Target, the SseB protein N-terminal domain-containing protein from Mycobacteriaceae: MKVFYSTPFGDTKDGRQKVFLLERDGVRYVPVFRSLDSMKAFYERMNRAAYMVLEGDVKTVMDTNRSIELMRSTGIVIDPCGDDPVEIPPTA

Starting design, a 93-residue minibinder: SYRPVEILNDTLNRLDKRYDAKRNEWRGRITRKDGSLIDLVLDGNLILTVRAPSDPDKELRAPVAASTKDISKLSADELIRAFGQGARAYLNQ

Modelled complex:
């Protein structure tokens, strides 16, 4: 499945790196999107401008999470603000 | 009902940036704590290119969504975010 996403990583105003994620029930997720429109709506809702737009598939995003120590316990949520969000847990 | 969270991670040490009016580009250089460099260019089409001088064959190119298409008007905060995101995406590929 093709998805759009931004990197969860970014800098703060003081030059420190922050990682932007979503959390539900103690589990953290990288948001990914089925469309550019849903991605744009999400980041507008979060009031976050100037974000990278990347394309990939769910497997590639999960493999990337697992390769990064900070992210190995992080899942994926597809369209978290849509009508039918789909969670992929970190151990799936 | 997902709660947004931000987690502190390793810091990028220093970002030097300037606007190149002749090329209509923002050019950045990140100096990491180990002294390695990451060079970044955000062009007038909102395409971010990221390279390291130590590995010239590896490159990341990706579009950036921004509040304006006139990149000379991007705020310092927007530039820092885009360049930081680009550097981390480059390092993680």
């Amino acid at each position: 499945m093709k998805v759009f996403y931004s990197t969860p990583f970014g800098d703060t105003k003081d030059g420190r790196q922050k990682v932007f994620l979503l959390e539900r029930d103690g589990v953290r997720y990288v948001p990914v999107f089925r469309s550019l429109d849903s991605m744009k709506a999400f980041y507008e809702r979060m009031n976050r401008a100037a974000y990278m737009v990347l394309e990939g598939d769910v497997k590639t995003v999960m493999d990337t999470n697992r390769s990064i120590e900070l992210m190995r316990s992080t899942g994926i949520v597809i369209d978290p603000c849509g009508d039918d969000p789909v969670e992929i847990p970190p151990t799936a | 009902s997902y709660r947004p969270v931000e987690i502190l991670n390793d810091t990028l040490n220093r970002l030097d940036k300037r606007y190149d009016a002749k090329r209509n580009e923002w050019r950045g250089r990140i100096t990491r704590k180990d002294g390695s460099l990451i060079d970044l260019v955000l062009d007038g089409n909102l395409i971010l290119t990221v390279r390291a001088p130590s590995d010239p064959d590896k490159e990341l190119r990706a579009p950036v969504a921004a509040s304006t298409k006139d990149i000379s008007k991007l705020s310092a905060d927007e530039l820092i975010r885009a360049f930081g995101q680009g550097a981390r995406a480059y390092l993680n590929q």

The binder's first strand pairs with the target strand running from Q17 to E23, and its sixth strand pairs with target Y51 and V53. Its helix lies against the target around T7, F9, D11 and M52. All structures and binding outcomes here come from computer prediction, not from laboratory measurement.

Each mutant changes positions in the binder and is compared with the baseline, the best design so far.

## Mutant 1

Is a mutant with V to Y at position 5, N to M at 9, P to M at 63 and Q to V at 85 worse at binding than the baseline?

Yes, it is predicted to be worse, and is set aside. Valine cannot make the side-chain hydrogen bonds that binder Q85 offers around target S6, T7 and M52. That may matter, but the mutant cannot be placed reliably on the target, so its contacts are unknown.

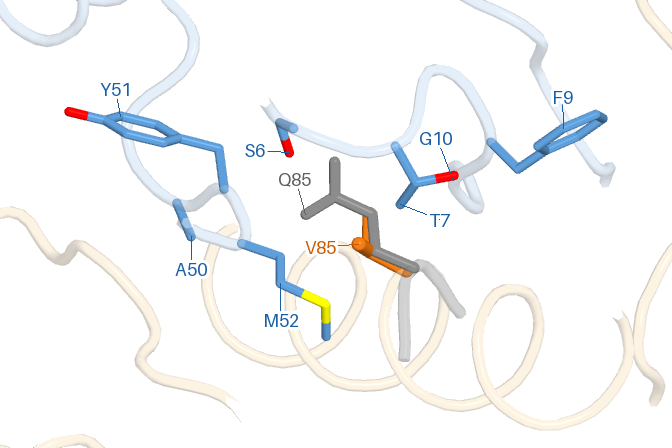
Q to V at position 85 near target S6, T7 and M52, with the old side chain gray, the new one orange and target residues blue. The close-ups each come from a single predicted structure, whose polar contacts are dashed; the text follows the consensus of the predictions, so the two can differ.

## Mutant 2

With P to V at position 63 and I to R at 80, how does binding compare with the baseline?

Predicted binding is about the same, and neither change is kept. Valine preserves the backbone hydrogen bond to target V53. On the helix, arginine reaches beyond target D11 to T12 and K13, without evident benefit in this pairing.

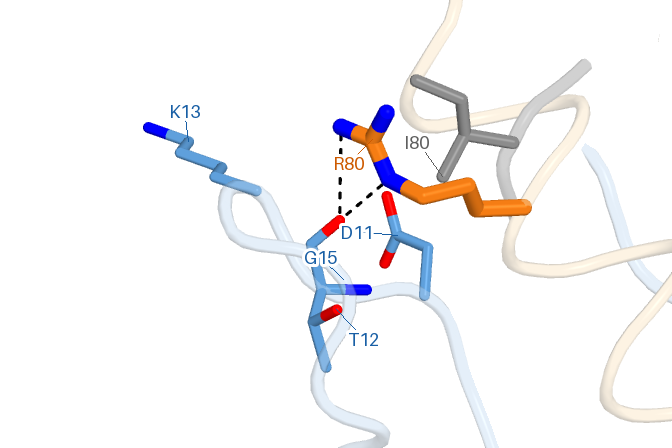
I to R at position 80, beside target D11, T12 and K13.

## Mutant 3

Can you tell whether E to D at position 6 and V to E at 64 damage the interface?

Yes, binding is expected to suffer, so the baseline stays. The shorter aspartate might miss the salt bridges binder E6 makes with target K18 and R48, while position 64 gains a charge near target M52. With no dependable structure, neither explanation can be checked.

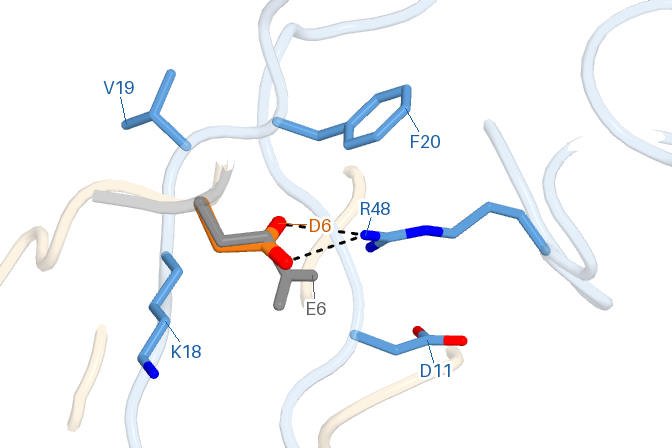
E to D at position 6, near target K18 and R48.

## Mutant 4

Does the mutant with V to Y at position 64 and Q to Y at 85 bind worse than the baseline?

Yes, its predicted binding is worse, and it is dropped. Binder V64 only grazes the target, whereas Q85 is hydrogen bonded to it. A bulky ring may fit poorly at 85, although the mutant's placement is too uncertain to show this.

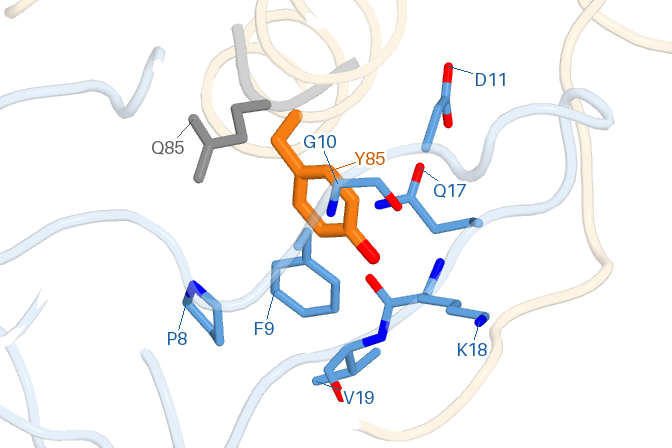
Q to Y at position 85, overlaid on the earlier design's pose near target F9, G10 and K18.

## Mutant 5

How does binding compare with the baseline after P to F at position 4 and A to L at 65?

It is modelled as much the same, so the baseline stands. Phenylalanine keeps contact with target F20 and M46 and adds L22. Leucine shifts its packing from target Y51 to V53 while retaining the backbone bond to Y51. Both strand positions appear to have room for larger hydrophobic groups.

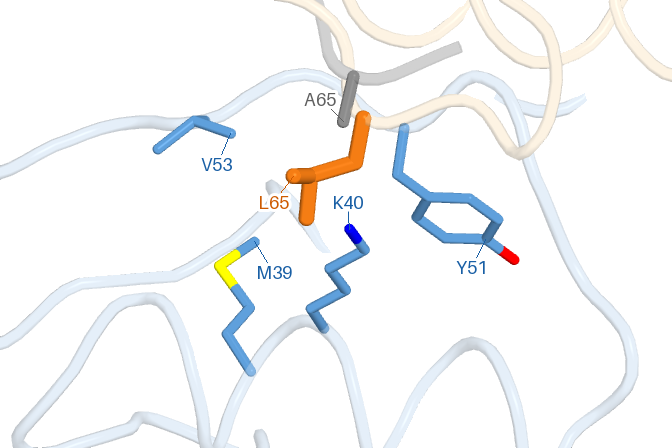
A to L at position 65, beside target Y51 and V53.

## Mutant 6

Do E to M at position 6 and L to W at 8 damage the interface?

No, binding is predicted to hold, though neither change is adopted. Methionine gives up the salt bridges to target K18 and R48 but lies against K18, V19 and F20. Tryptophan spreads across target R16 to K18. Added packing may offset the lost charge pairing.

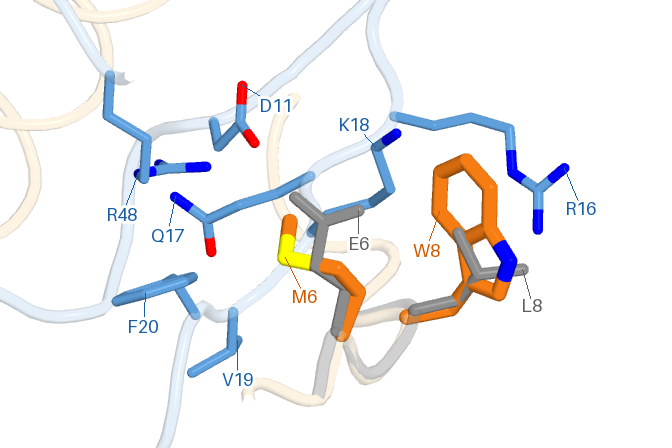
E to M at position 6 and L to W at 8, with target R16, K18 and F20.

## Mutant 7

Is the mutant with I to E at position 7 and V to G at 64 a worse binder than the baseline?

Yes, it is computed to be worse, and is discarded. Binder I7 pairs with target V19 through its backbone and rests against R28. Isoleucine and valine both favor strands, so losing them could loosen the pairing edges, but no trustworthy arrangement emerges to confirm it.

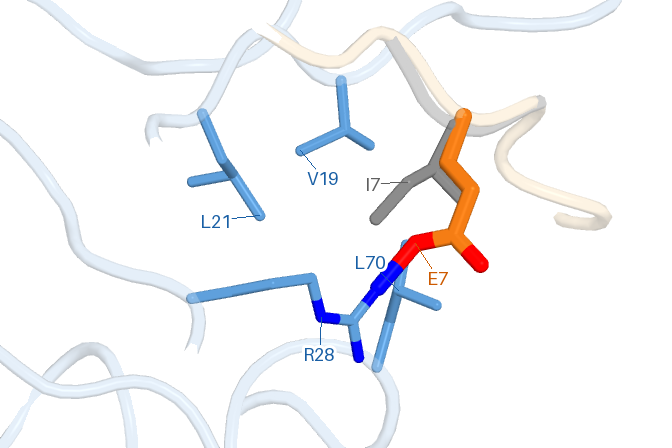
I to E at position 7, near target V19, L21 and R28.

## Mutant 8

How does a mutant with R to H at position 3 and G to L at 86 bind relative to the baseline?

It is predicted to bind more weakly, and is not kept. Histidine, shorter and mostly neutral, is unlikely to sustain the salt bridge to target E23. Leucine adds bulk where glycine skims target M52. Either could hurt, and how the mutant sits is unresolved.

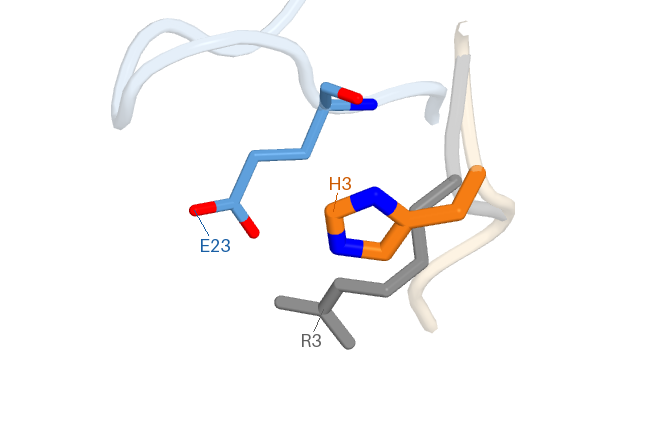
R to H at position 3, beside target E23.

## Mutant 9

Would E to L at position 6 and A to E at 62 harm the interface?

Yes, modelled binding suffers, and the baseline remains. Leucine cannot form salt bridges with target K18 and R48, but mutant 6 tolerates that loss. Suspicion therefore also falls on the new charge near target M52, V53 and L54, a hydrophobic stretch, though there is no reliable complex to inspect.

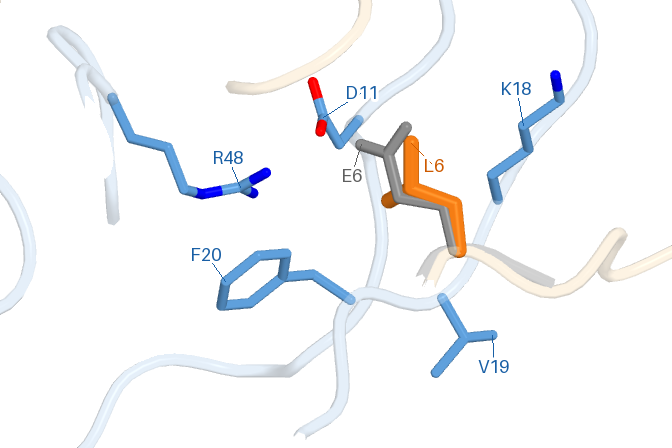
E to L at position 6, near target K18, F20 and R48.

## Mutant 10

With I to R at position 80 and R to T at 81, is binding worse than the baseline's?

No, it is predicted to be far better, and this becomes the baseline. Binder R80 lies along target D11 to K13 and hydrogen bonds to the T12 backbone. Threonine loses a bond to the target A49 backbone but removes a positive charge beside target R48. Since R80 makes the same contacts in mutant 2 without a gain, position 81 probably contributes here, perhaps jointly with 80.

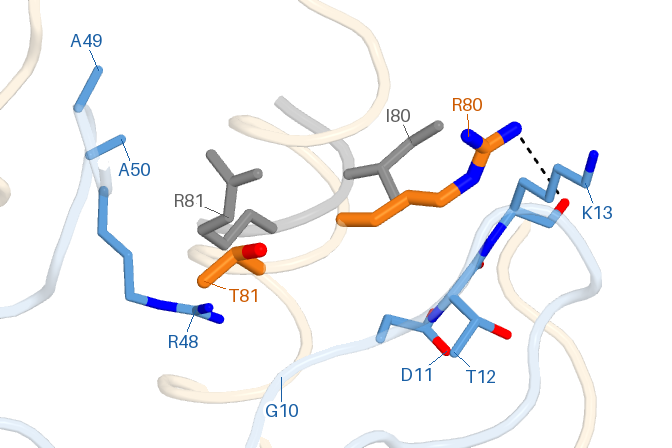
I to R at position 80 and R to T at 81, with target D11, T12, K13 and R48.

## Mutant 11

How does binding compare after L to G at position 12, A to D at 76, E to D at 78 and A to L at 82?

It is predicted to be far tighter, and all four changes carry forward. Leucine at 82 settles against target Y51 and M52, where alanine made no lasting contact. Binder G12 and D76 only brush the target, and D78 keeps target A49 but leaves A50. Hydrophobic burial at 82 is a plausible contributor, but binder D10, T11 and A66 also gain contacts, and no change is tested alone.

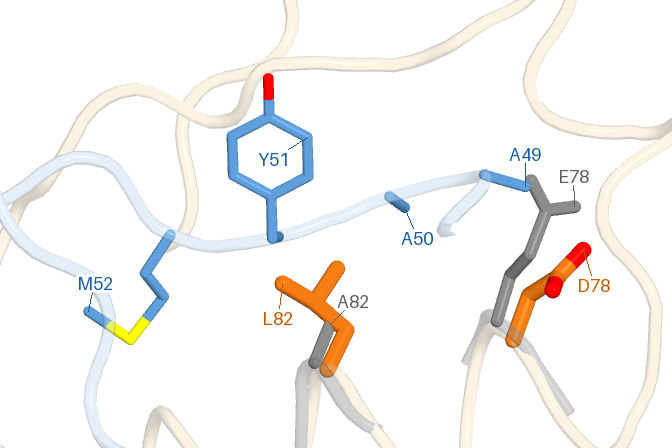
E to D at position 78 and A to L at 82, beside target A49 to M52.

## Mutant 12

Can you tell whether Y to L at position 2, N to I at 9, P to K at 63 and T to R at 81 damage the interface?

Binding is expected to hold, and the baseline is unchanged. Leucine retains much of tyrosine's packing but loses target P80 and E87, while positions 9 and 63 keep their backbone bonds. Arginine returns beside target R48 without a net penalty, so charge repulsion alone is an incomplete explanation for mutant 10.

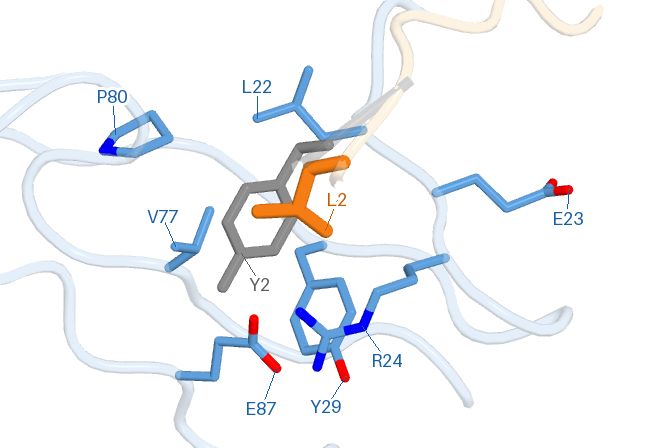
Y to L at position 2, among target L22, R24, Y29 and V77.

## Mutant 13

Is the mutant with R to K at position 3 and L to E at 82 worse at binding than the baseline?

Yes, it is predicted to be worse, and is left behind. Lysine loses the salt bridge to target E23 despite keeping the charge. Glutamate hydrogen bonds to the backbone of target Y51 and M52, which may not repay the cost of partly burying an acid. Either change could be responsible.

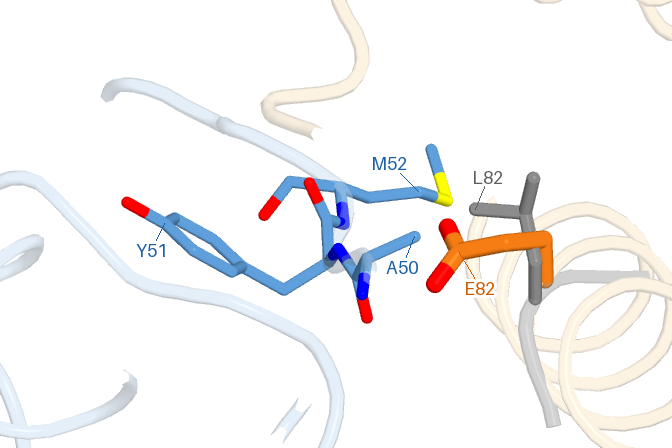
L to E at position 82, beside target A50, Y51 and M52.

## Mutant 14

How does a mutant with V to M at position 5, A to W at 66, R to K at 80 and Q to F at 85 compare with the baseline?

Its computed binding is far weaker, and it is rejected. Methionine and tryptophan broaden their packing, but lysine loses the salt bridge and backbone bond to target D11. Phenylalanine packs widely while forfeiting glutamine's hydrogen bonds to target S6, T7 and M52. Extra contact seems a poor substitute for these polar links.

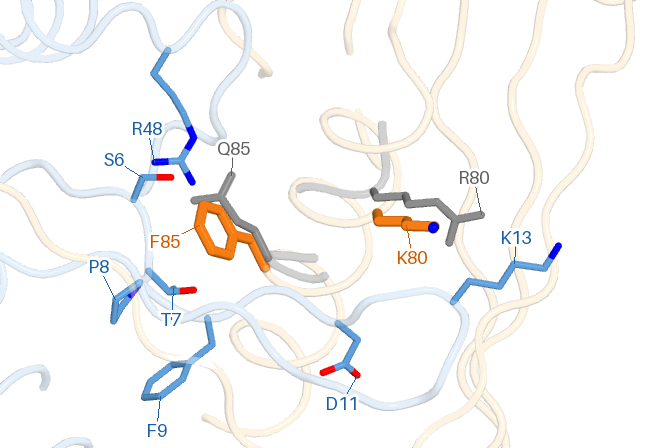
Q to F at position 85 and R to K at 80, with target S6, T7, F9 and D11.

## Mutant 15

Do V to Y at position 64 and R to Q at 80 harm the interface?

No, predicted binding holds, and the baseline stays. Tyrosine remains at the fringe of the interface, which points toward position 85 as the likelier trouble in mutant 4. Glutamine loses the salt bridge to target D11 but keeps the backbone bond and adds a hydrogen bond to K13, suggesting that charge at 80 is dispensable here.

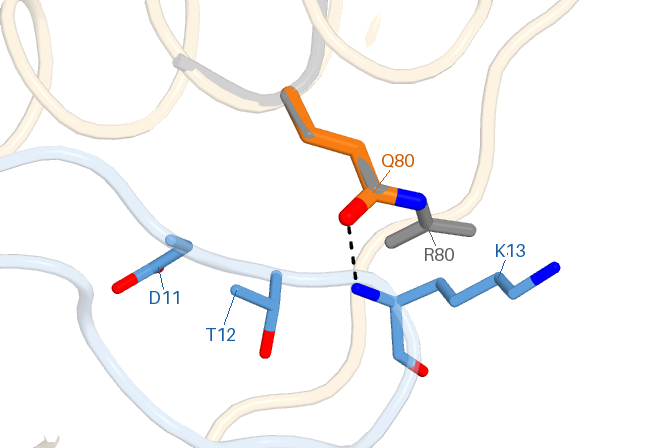
R to Q at position 80, beside target D11, T12 and K13.

## Mutant 16

Does a mutant with T to E at position 81 and R to Q at 88 bind worse than the baseline?

No, it is predicted to bind better, and becomes the baseline. Where threonine hydrogen bonded to target K18, glutamate forms salt bridges with K18 and R48. Glutamine stays against target F9 and adds a hydrogen bond to Q17. Both changes make the helix less positive, which may suit this basic surface.

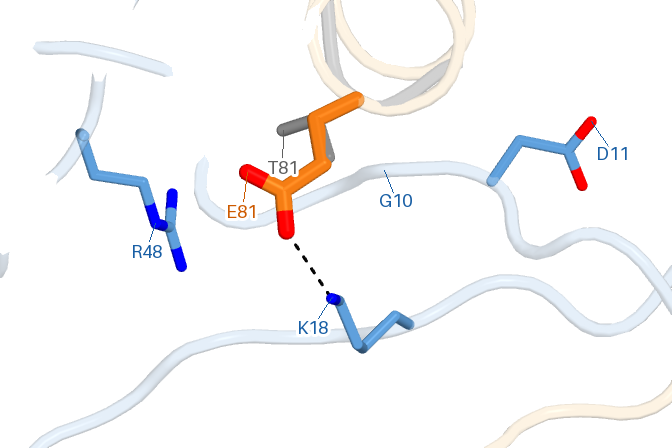
T to E at position 81, with target K18 and R48.

## Mutant 17

Would A to Y at position 65, D to Q at 76, Q to F at 85 and G to F at 86 damage the interface?

Yes, binding is expected to suffer greatly, and none is kept. The rings at 65 and 86 add packing against target K40 and M52, while position 76 drifts out of contact. Position 85 again loses its hydrogen bonds, and binder R80 loses its bonds to target D11. The parallel with mutant 14 implicates phenylalanine at 85 without isolating it.

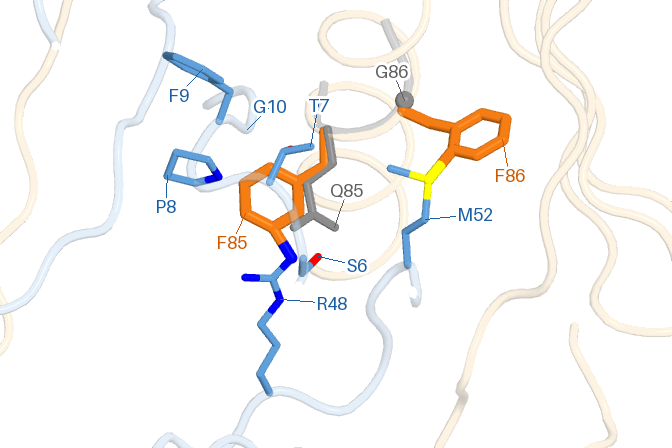
Q to F at position 85 and G to F at 86, near target T7, F9 and M52.

## Mutant 18

How does binding compare after R to K at position 3, D to P at 77, E to A at 81 and Q to H at 88?

It is modelled as weaker, so the baseline stands. Salt bridges disappear from position 3 to target E23, from 77 to K13, and from 81 to K18 and R48. Histidine also loses the hydrogen bond to target Q17. Poorer charge pairing is a likely cause, though the blame cannot be divided.

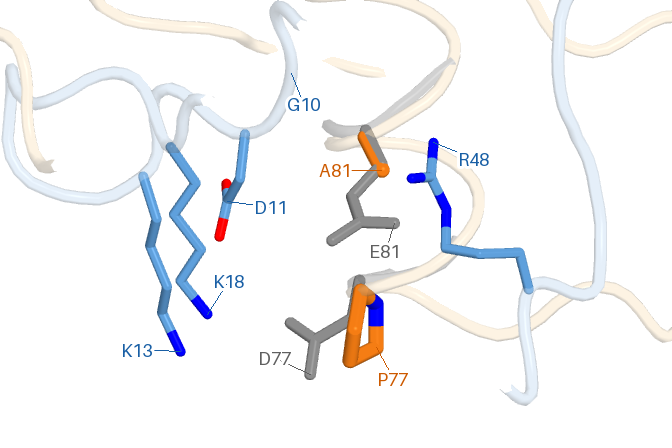
E to A at position 81 and D to P at 77, with target K13, K18 and R48.

## Mutant 19

Is a mutant with Y to I at position 2 and N to L at 9 worse at binding than the baseline?

No, it is predicted to be roughly equivalent, and the baseline remains. Isoleucine still touches target L22, R24 and V77, without tyrosine's hydrogen bond to E87. Leucine keeps the backbone pairing with target Q17 and trades a side-chain hydrogen bond for packing against V19.

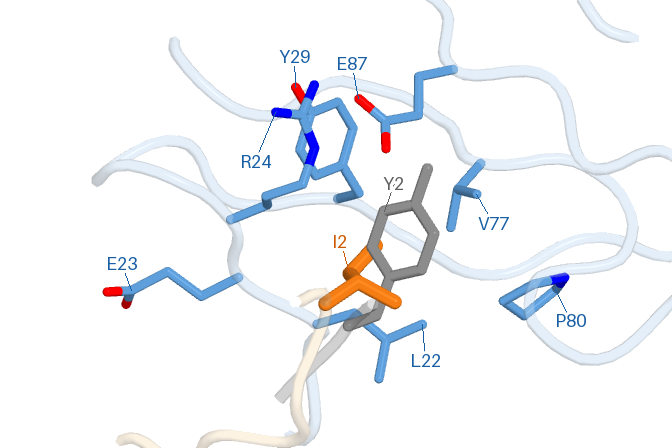
Y to I at position 2, among target L22, R24 and V77.

## The resulting design

Mutant 16 is the best overall, with a confidently modelled interface and far better predicted binding than the start. It carries G12, D76, D78, R80, E81, L82 and Q88.

Its sequence: SYRPVEILNDTGNRLDKRYDAKRNEWRGRITRKDGSLIDLVLDGNLILTVRAPSDPDKELRAPVAASTKDISKLSDDDLRELFGQGAQAYLNQ

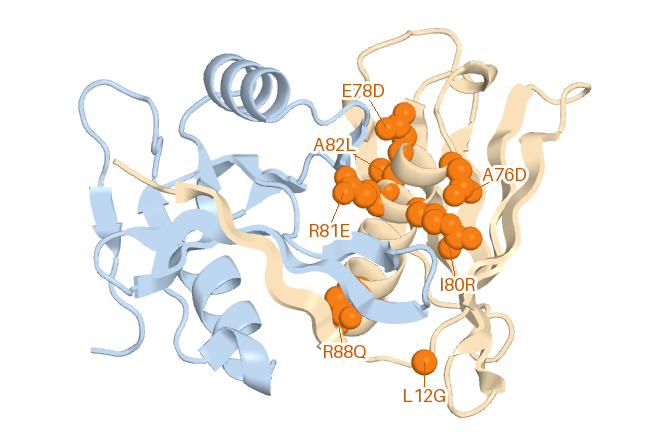
The whole final complex, with the target pale blue, the binder pale orange and side chains that differ from the start as orange spheres.

## What this target wants

The predictions favor backbone pairing on two fronts: binder positions 3, 5, 7 and 9 along target E23 to Q17, and positions 63, 65 and 67 along target V53 to A49. Arginine is preferred at 3, facing target E23. Positions 2 and 9 accept aliphatic side chains, and 63 tolerates valine or lysine.

On the helix, they favor glutamine at 85 for hydrogen bonding, leucine at 82 against target Y51, and arginine or glutamine at 80 along target D11 to K13. Glutamate at 81, between target K18 and R48, does well together with glutamine at 88.

They discourage hydrophobic or aromatic replacements at 85, bulk at 86, lysine or histidine at 3, and glutamate at 7, 62 or 82. Each of these preferences is inferred from mutants carrying several changes at once.